A binder for this site on bacterial ribosome-binding factor A had to cover exposed hydrophobic side chains while satisfying the polar groups among them. Strand edges and loops offered backbone for hydrogen bonding, and the neighbouring helices carried charges of both signs.

Target sequence: MAKIRTGRVGEQIKKELSLLIQTELKDPRIGFITVTGVDVTNDLSQAKVYLSVLGDEEQKTSSLKALDKANGYLRSELGKRIRLRHIPELIFKIDESIAYGSRIEKLLSDIDKDEK

Starting antibody Fv: VH: EVQLQESGPSLVKPSQTLSLTCSVTGDSITSGYWSWIRKFPGNKLEYMGYISYSGSTYYHPSLKSRISITRDTSKNQHYLQLSSVTTEDTATYYCANGLLEYWGEGTLVTVSA VL: DIVLTQSPATLSVTPGDSVSLSCRASQSFEYNLHWYQQKSHESPRLLIKYLSVRASGIPSRFSGSGSGTDFTLSINSVETEDFGMYFCQQLIANGLTFGGGTKLEIK

The two are predicted to dock like this:
């Protein structure tokens, strides 16, 4: 039950953030950013937003700083677009699964699983 | 409104360096991202890379040993250099803004002996 | 990297027909699929961004949809100015790729 609801909330946030980041933010550091996943906590208090950034480590850092600066604005805009009592706190992270062969690791998790 | 215009030689000999200029008006190249794309005969598009607002670059892995993207912020221009060209580098070359919303007119570069 | 395969390679239609252009990805992804139009003697033009959002000035007869590996550009009631090439494009980390294109031509 909670896993299904958080999955739906995560997909809604992923869709709306993907659009907001590219259409509403004017920060020149925003460039080739993709929202690759959103994991919402069971109590809906936090949303981990995973990003892929086309560029080197400096571009990844600059992109995170730009999104962190825009965090309040993005959360406010999500509140206008998503029907939730409380919009989760947004935590932006670089998607390290791209460095491990993208999302293929998730598809192969039953075959070869490295515990973290 | 952003406008982009490519310029450079239309004919380059094999083993030489292809050099193109993108002139940008309506925005500063010190803001956002500025890209190069090429279209081969047969309508295949390939993203080549960008130069960012800070001068940092990204290059397509298949080109990384031969490509250089640089800029002159005082002229509001960015430049493409592709070394050691072969006939397979014959294409129409475009510059574009970072989200590929605005494209230049394109310039055909033919690599022929 | 992700390969985008567009089909059909050529689509011959009469103005007024409604059509769908297919873009299939070698790996699943969401939302980061974009569509471009290139008419003869023109530069590519952004039509649809982020799967389904029309770019500024794009008529409502153009729409995008899809999920997973299968994406579609739909043109409701093709007009004569719509003939030309159509390309899909994706951006996932370390890869920005285009499809091979579909030529929309008059029957």
């Amino acid at each position: 039950m909670a896993k299904i609801r958080t999955g739906r909330v995560g997909e809604q946030i992923k869709k709306e953030l993907s659009l907001l980041i590219q259409t509403e933010l004017k920060d020149p550091r925003i460039g080739f950013i993709t929202v690759t996943g959103v994991d919402v906590t069971n109590d809906l208090s936090q949303a981990k937003v995973y990003l892929s950034v086309l560029g080197d480590e400096e571009q990844k850092t600059s992109s995170l700083k730009a999104l962190d600066k825009a965090n309040g604005y993005l959360r406010s805009e999500l509140g206008k677009r998503i029907r939730l009592r409380h919009i989760p706190e947004l935590i932006f992270k670089i998607d390290e699964s791209i460095a491990y062969g993208s999302r293929i690791e998730k598809l192969l998790s039953d075959i070869d699983k490295d515990e973290k | 409104e952003v406008q982009l215009q490519e310029s450079g030689p239309s004919l380059v000999k094999p083993s030489q360096t292809l050099s193109l200029t993108c002139s940008v008006t309506g925005d500063s190249i010190t803001s956002g991202y500025w890209s190069w794309i090429r279209k081969f005969p047969g309508n295949k598009l390939e993203y080549m890379g960008y130069i960012s607002y800070s001068g940092s670059t990204y290059y397509h892995p298949s080109l990384k040993s031969r490509i250089s993207i640089t800029r002159d912020t005082s002229k509001n221009q960015h430049y493409l250099q592709l070394s050691s060209v072969t006939t397979e580098d014959t294409a129409t070359y475009y510059c574009a803004n970072g989200l590929l919303e605005y494209w230049g007119e394109g310039t055909l570069v033919t690599v022929s002996a | 990297d992700i390969v985008l395969t567009q089909s059909p390679a050529t689509l011959s239609v009469t103005p007024g027909d409604s059509v769908s252009l297919s873009c299939r990805a070698s790996q699943s992804f969401e939302y980061n699929l974009h569509w471009y139009q290139q008419k003869s003697h023109e530069s590519p033009r952004l039509l649809i961004k982020y799967l389904s959002v029309r770019a500024s000035g794009i008529p409502s007869r153009f729409s995008g949809s899809g999920s997973g590996t299968d994406f579609t550009l739909s043109i409701n009631s093709v007009e004569t100015e719509d003939f030309g090439m159509y390309f899909c494009q994706q951006l996932i980390a370390n890869g920005l790729t285009f499809g091979g294109g579909t030529k929309l031509e008059i029957k």

All structures and outcomes here were computed by a predictive model, and none was measured in an assay. Binder residues are marked HC (heavy chain) or LC (light chain) and numbered sequentially along each chain; unmarked residues belong to the target.

At the start, HC covered the target's P28–G31 loop and Q59, LC faced the helix running from K14 to Q22, and both chains met over F32. Each trial was made on the current lead, the best design so far, and compared with it.

Trial 1, HC Y33W + LC Y50M, was predicted to be neutral. In CDR-H1, tyrosine had hydrogen-bonded to Q59 and the R29 backbone; tryptophan bonded to the P28 backbone instead and reached F32. The CDR-L2 methionine gave up a hydrogen bond to Q22 but lay along S18, L19 and Q22. Gains and losses may have cancelled, and the starting design remained the lead.

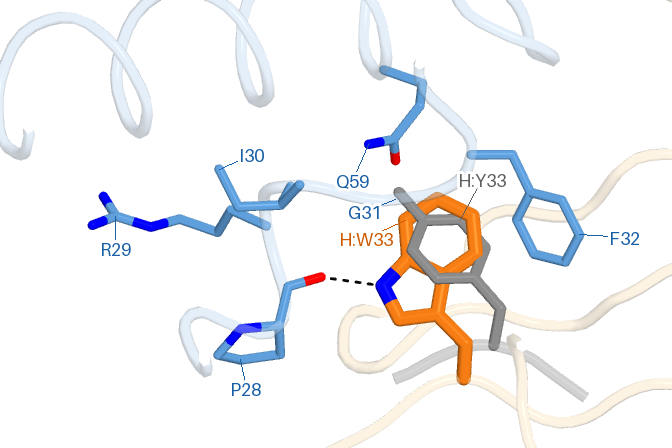
HC Y33W near target P28–F32 and Q59, with the old side chain gray, the new one orange and target residues blue. Throughout, dashed lines are the polar contacts of just the one model drawn; only those that persist from model to model count as bonds in the text.

In trial 2, HC Y33E + HC S35T was predicted to destabilize the complex severely. No reliable binding mode emerged. Glutamate would plausibly be a poor substitute for a ring resting on I30 and G31, but the second CDR-H1 mutation, at the fringe of F32, could also have contributed.

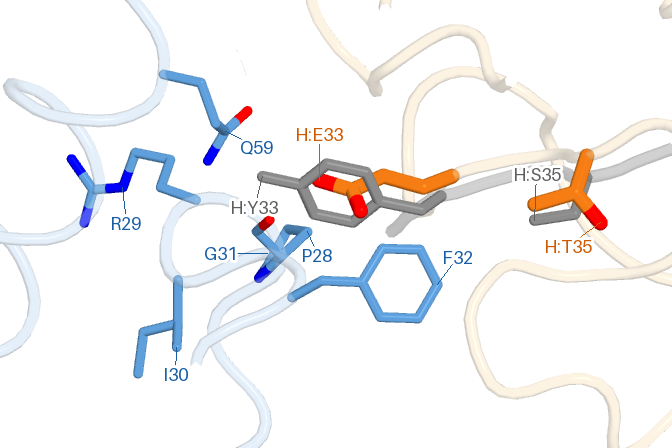
HC Y33E + HC S35T beside target P28–F32 and Q59.

Trial 3 introduced LC L91W, which was expected to enhance affinity. The CDR-L3 leucine had contacted F32 and L54. Tryptophan left L54 but spanned Q22, F32 and I33, retaining the backbone hydrogen bond to T34, while HC L99 also settled against F32. The broad indole probably covered this hydrophobic patch more fully. This variant became the current lead.

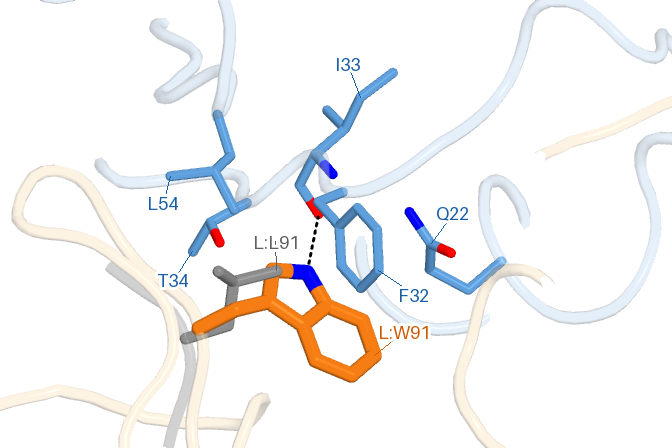
LC L91W among target Q22, F32, I33, T34 and L54.

HC Y58R + HC G98A, in trial 4, was predicted to be strongly deleterious. The complex could not be modelled with confidence. Arginine replaced a CDR-H2 ring that had rested on L54, and alanine added a methyl group to CDR-H3 near F32. Lost hydrophobic contact or crowding could have been responsible.

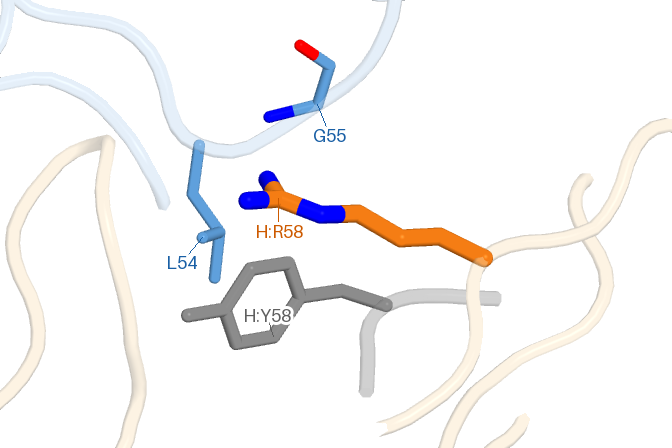
HC Y58R next to target L54 and G55.

Trial 5 tested HC Y33S alone, and the prediction was a less stable complex. Serine made no lasting contact, forfeiting the packing on G31 and Q59 and the hydrogen bonds to Q59 and the R29 backbone. HC Y53 also lost its bond to S62. A hydroxyl evidently did little without the ring that carried it to the target.

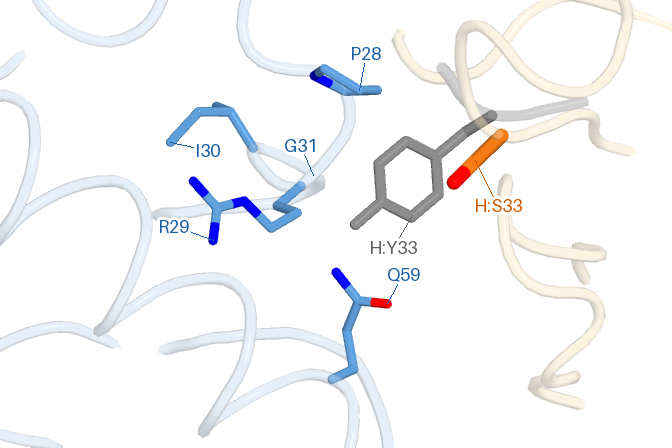
HC Y33S facing target P28–G31 and Q59.

Trial 6 combined HC L99R + LC N32R + LC W91L and was expected to reduce affinity. The CDR-H3 arginine exchanged packing on G31 and F32 for hydrogen bonds to Q22. The CDR-L1 arginine traded a bond to T34 for one to the I33 backbone, and the restored leucine touched only F32. Given trial 3, removing tryptophan was a likely cost, although the whole binder also shifted.

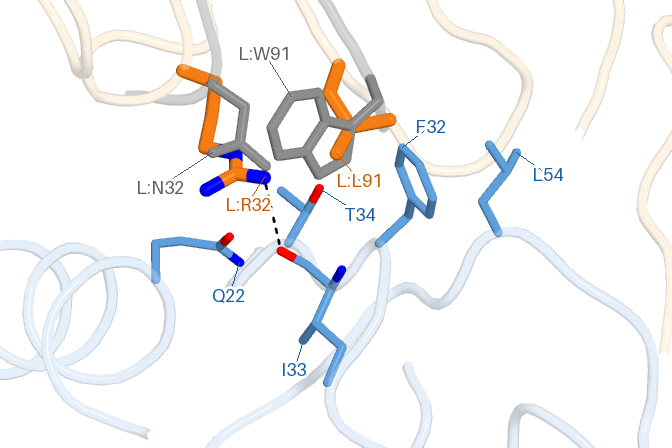
LC W91L + LC N32R around target Q22, F32, I33 and T34.

For LC Y31F, in trial 7, affinity was predicted to stay about the same. Either ring at this CDR-L1 position lay against K15 and S18, suggesting that the hydroxyl was dispensable. The mutation was not retained.

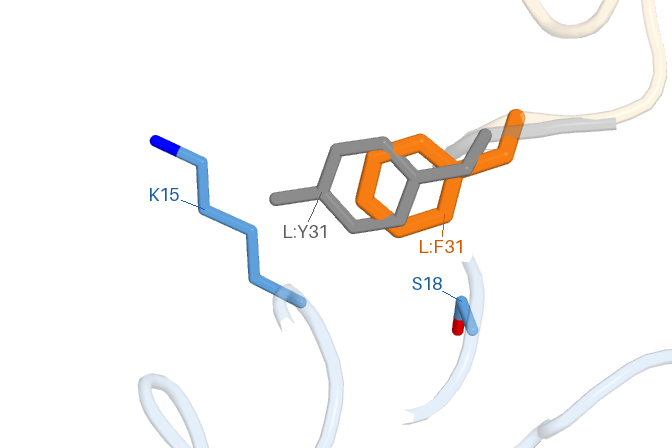
LC Y31F alongside target K15 and S18.

HC Y53T followed in trial 8 and was predicted to be neutral. Threonine in CDR-H2 kept contact with P28 but lost R29 and the hydrogen bond to S62. Those interactions apparently contributed little, and the lead was unchanged.

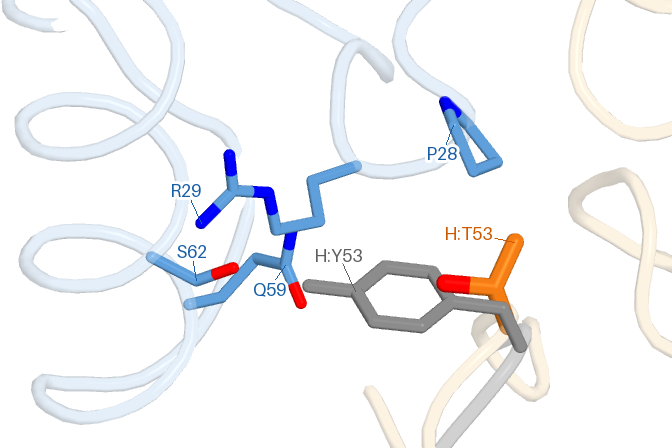
HC Y53T near target P28, R29, Q59 and S62.

In trial 9, HC G32F + LC N32Y + LC Y50L was predicted to destabilize the complex. The CDR-H1 phenylalanine, like glycine, only grazed P28. LC Y32 hydrogen-bonded to S18 and the V35 backbone instead of T34, while LC L50 packed against L19 and Q22 but could not bond to the latter. HC Y33 lost its bond to the R29 backbone, so the local gains may have come at the expense of the fit elsewhere.

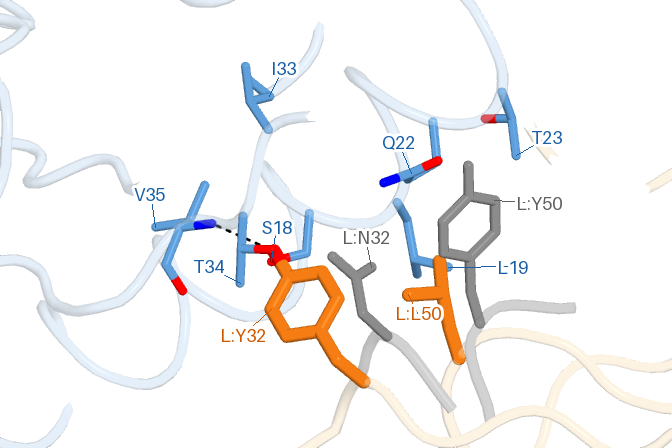
LC N32Y + LC Y50L amid target S18, L19, Q22, T34 and V35.

Trial 10, LC N32D + LC Y50H, was predicted to stabilize the complex. Aspartate hydrogen-bonded to Q22, whereas asparagine had engaged T34. The smaller histidine ring still rested on Q22 without bonding to it. LC W91 lost its backbone bond to T34, but HC Y33 reached F32, LC F29 reached I98, and LC E30 moved away from the like-charged E11. The benefit may have come from this overall resettling, and both mutations entered the lead.

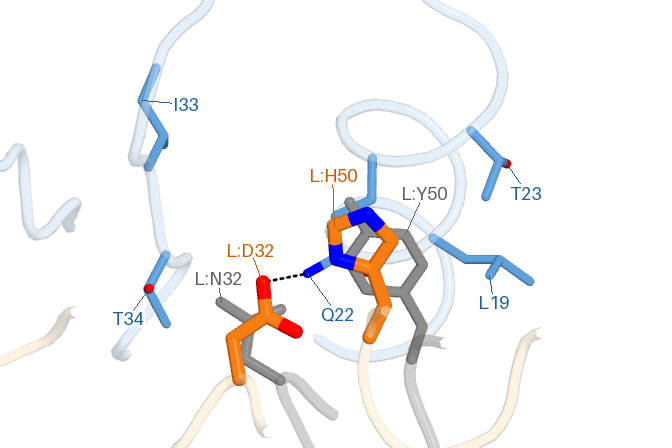
LC Y50H + LC N32D near target L19, Q22, T23 and T34.

The pair in trial 11, HC S54N + LC F29Y, was predicted to be deleterious. In CDR-H2, serine had made no stable contact, and asparagine merely brushed E58. In CDR-L1, tyrosine lost the packing of phenylalanine on I98, and LC E30 left T36. The added hydroxyl may have suited that nonpolar contact poorly, though it was not tested alone.

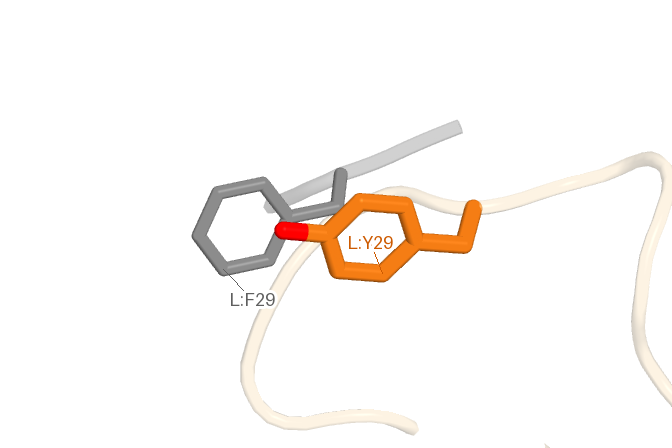
LC F29Y, with the old binder laid onto the new pose and no target residue close enough to draw.

With LC E30A + LC H50Y, trial 12 was expected to reduce affinity. Alanine removed a CDR-L1 salt bridge to K14 and a contact with T36. Tyrosine regained its hydrogen bond to Q22, but LC F29 and LC I92 lost touch with I98. The missing charge pair was a plausible cause, inseparable here from the change of ring.

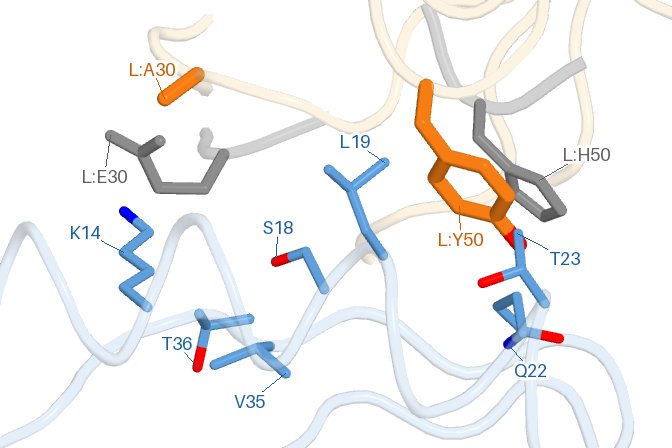
LC H50Y + LC E30A near target K14, Q22 and T36.

Trial 13 made HC Y33V + LC L96Y, and a large destabilization was predicted. The model found no dependable arrangement of the partners. Valine had neither the reach nor the hydroxyl of tyrosine, consistent with the serine result, while the larger CDR-L3 residue might have crowded F32 and L54, where leucine had fitted.

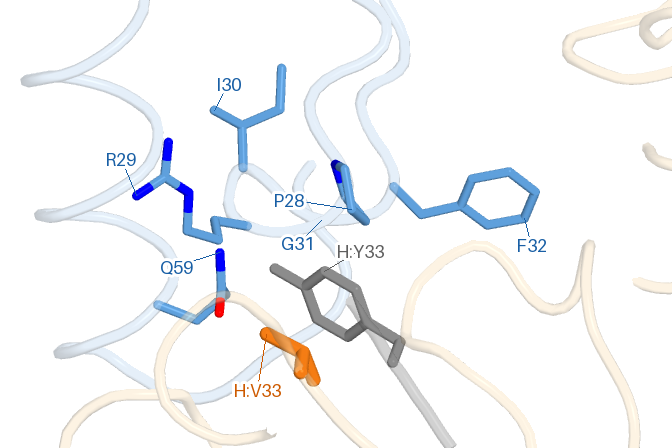
HC Y33V opposite target P28–F32 and Q59.

In trial 14, HC S31F + HC G98L + LC D32E was expected to reduce affinity sharply. The HC mutations added bulk at the edges of P28 and F32, and glutamate lengthened the side chain that had bonded to Q22. With no trustworthy structure, the cause remained unresolved.

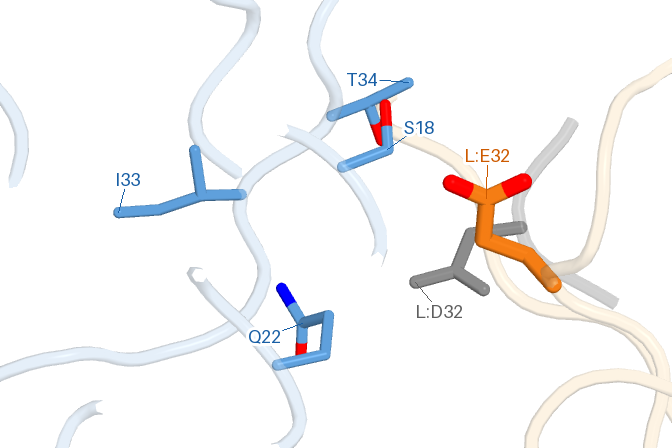
LC D32E near target S18, Q22, I33 and T34.

HC Y53L + HC L99D, trial 15, was predicted to be highly deleterious. HC L53 packed on P28 and R29 but lacked the bond to S62. HC D99 abandoned G31 and F32, and HC Y33 lost its bond to the R29 backbone. Since threonine had been tolerated at HC 53, suspicion fell on the aspartate, a short, charged group ill suited to a nonpolar surface.

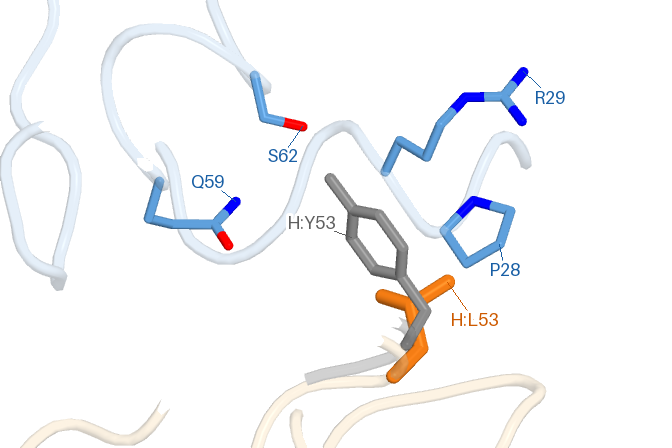
HC Y53L beside target P28, R29, Q59 and S62.

Trial 16 brought together HC S54N + HC S56R + HC L99R and was predicted to be beneficial. HC N54 now hydrogen-bonded to Q59, as did HC S52. In CDR-H2, HC R56 formed salt bridges with D56 and E58, where serine had made only glancing contact. HC R99 preserved leucine's packing on G31 and F32 while bonding to the I21 and Q22 backbone, probably because arginine pairs a long aliphatic stem with a polar tip. Contacts with I98 were lost.

HC S54N and HC L99R had each appeared in a less favorable combination, so their value may have depended on context, or HC S56R may have supplied most of the gain. All three were carried forward.

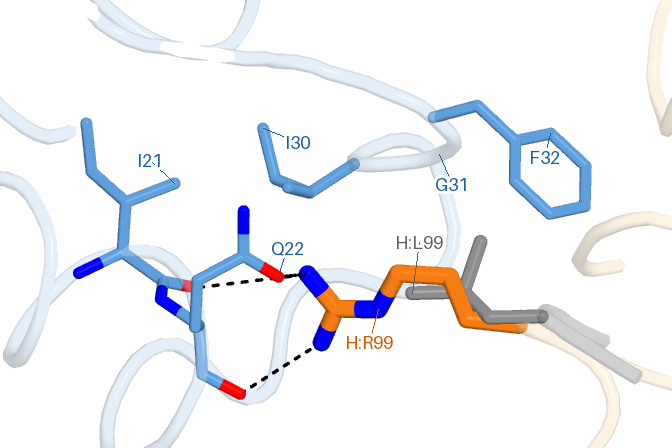
HC L99R near target I21, Q22, G31 and F32.

In trial 17, LC H50Y + LC W91F was predicted to destabilize the complex. Histidine had by then lain along S18, L19 and Q22 and bonded to the L19 backbone, whereas tyrosine engaged only Q22. Phenylalanine packed on F32 and I33 but lacked the indole NH, and the bond to the I33 backbone disappeared. The salt bridge from LC E30 to K14 also broke. Both original rings may have helped by combining packing with backbone hydrogen bonding.

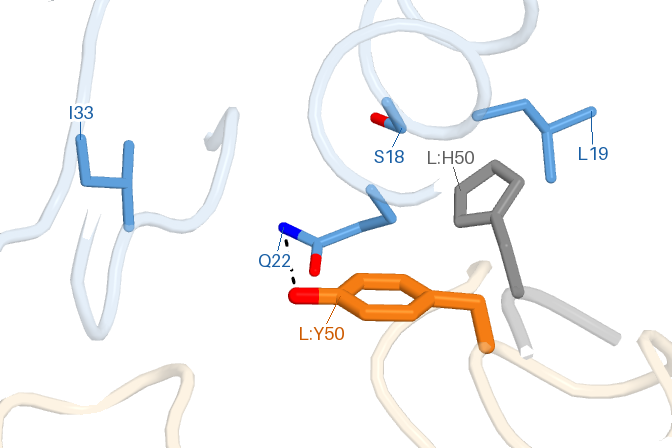
LC H50Y next to target S18, L19, Q22 and I33.

The best design overall was that of trial 16, carrying HC S54N + HC S56R + HC L99R and LC N32D + LC Y50H + LC L91W. Its interface was modelled with confidence, and its predicted affinity far exceeded that of the starting design.

Final sequence: VH: EVQLQESGPSLVKPSQTLSLTCSVTGDSITSGYWSWIRKFPGNKLEYMGYISYNGRTYYHPSLKSRISITRDTSKNQHYLQLSSVTTEDTATYYCANGRLEYWGEGTLVTVSA VL: DIVLTQSPATLSVTPGDSVSLSCRASQSFEYDLHWYQQKSHESPRLLIKHLSVRASGIPSRFSGSGSGTDFTLSINSVETEDFGMYFCQQWIANGLTFGGGTKLEIK

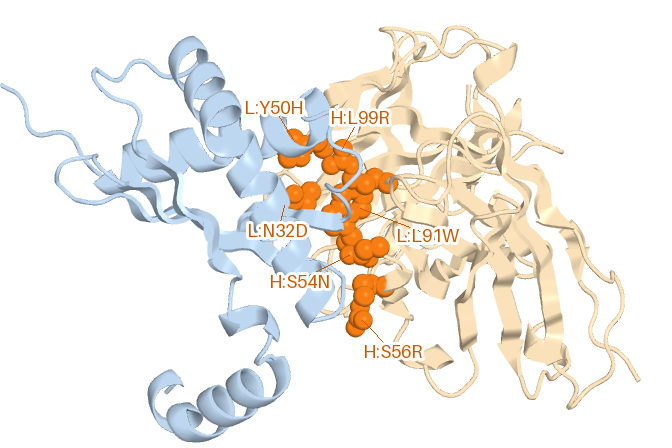
The whole final complex, with the target pale blue, the binder pale orange and side chains differing from the start as orange spheres.

For this target, the predictions favored enclosing F32 with large side chains while hydrogen-bonding to nearby backbone. The clearest evidence supported tryptophan at LC 91 and a large aromatic residue with a hydrogen-bond donor at HC 33. HC Y50, HC Y58 and LC L96 completed the cover over F32 and L54, and HC 99 suited a side chain long enough to pack on G31 and F32.

Around this core, the favored combinations placed arginine at HC 56 against D56 and E58, glutamate at LC 30 against K14, asparagine at HC 54 near Q59, and LC D32 with LC H50 toward the Q22 helix. HC 53 and LC 31 tolerated some change. The predictions argued against small or acidic residues at HC 33 and, less certainly because other mutations accompanied them, against aspartate at HC 99, arginine at HC 58, and added bulk at HC 98, LC 32 or LC 96.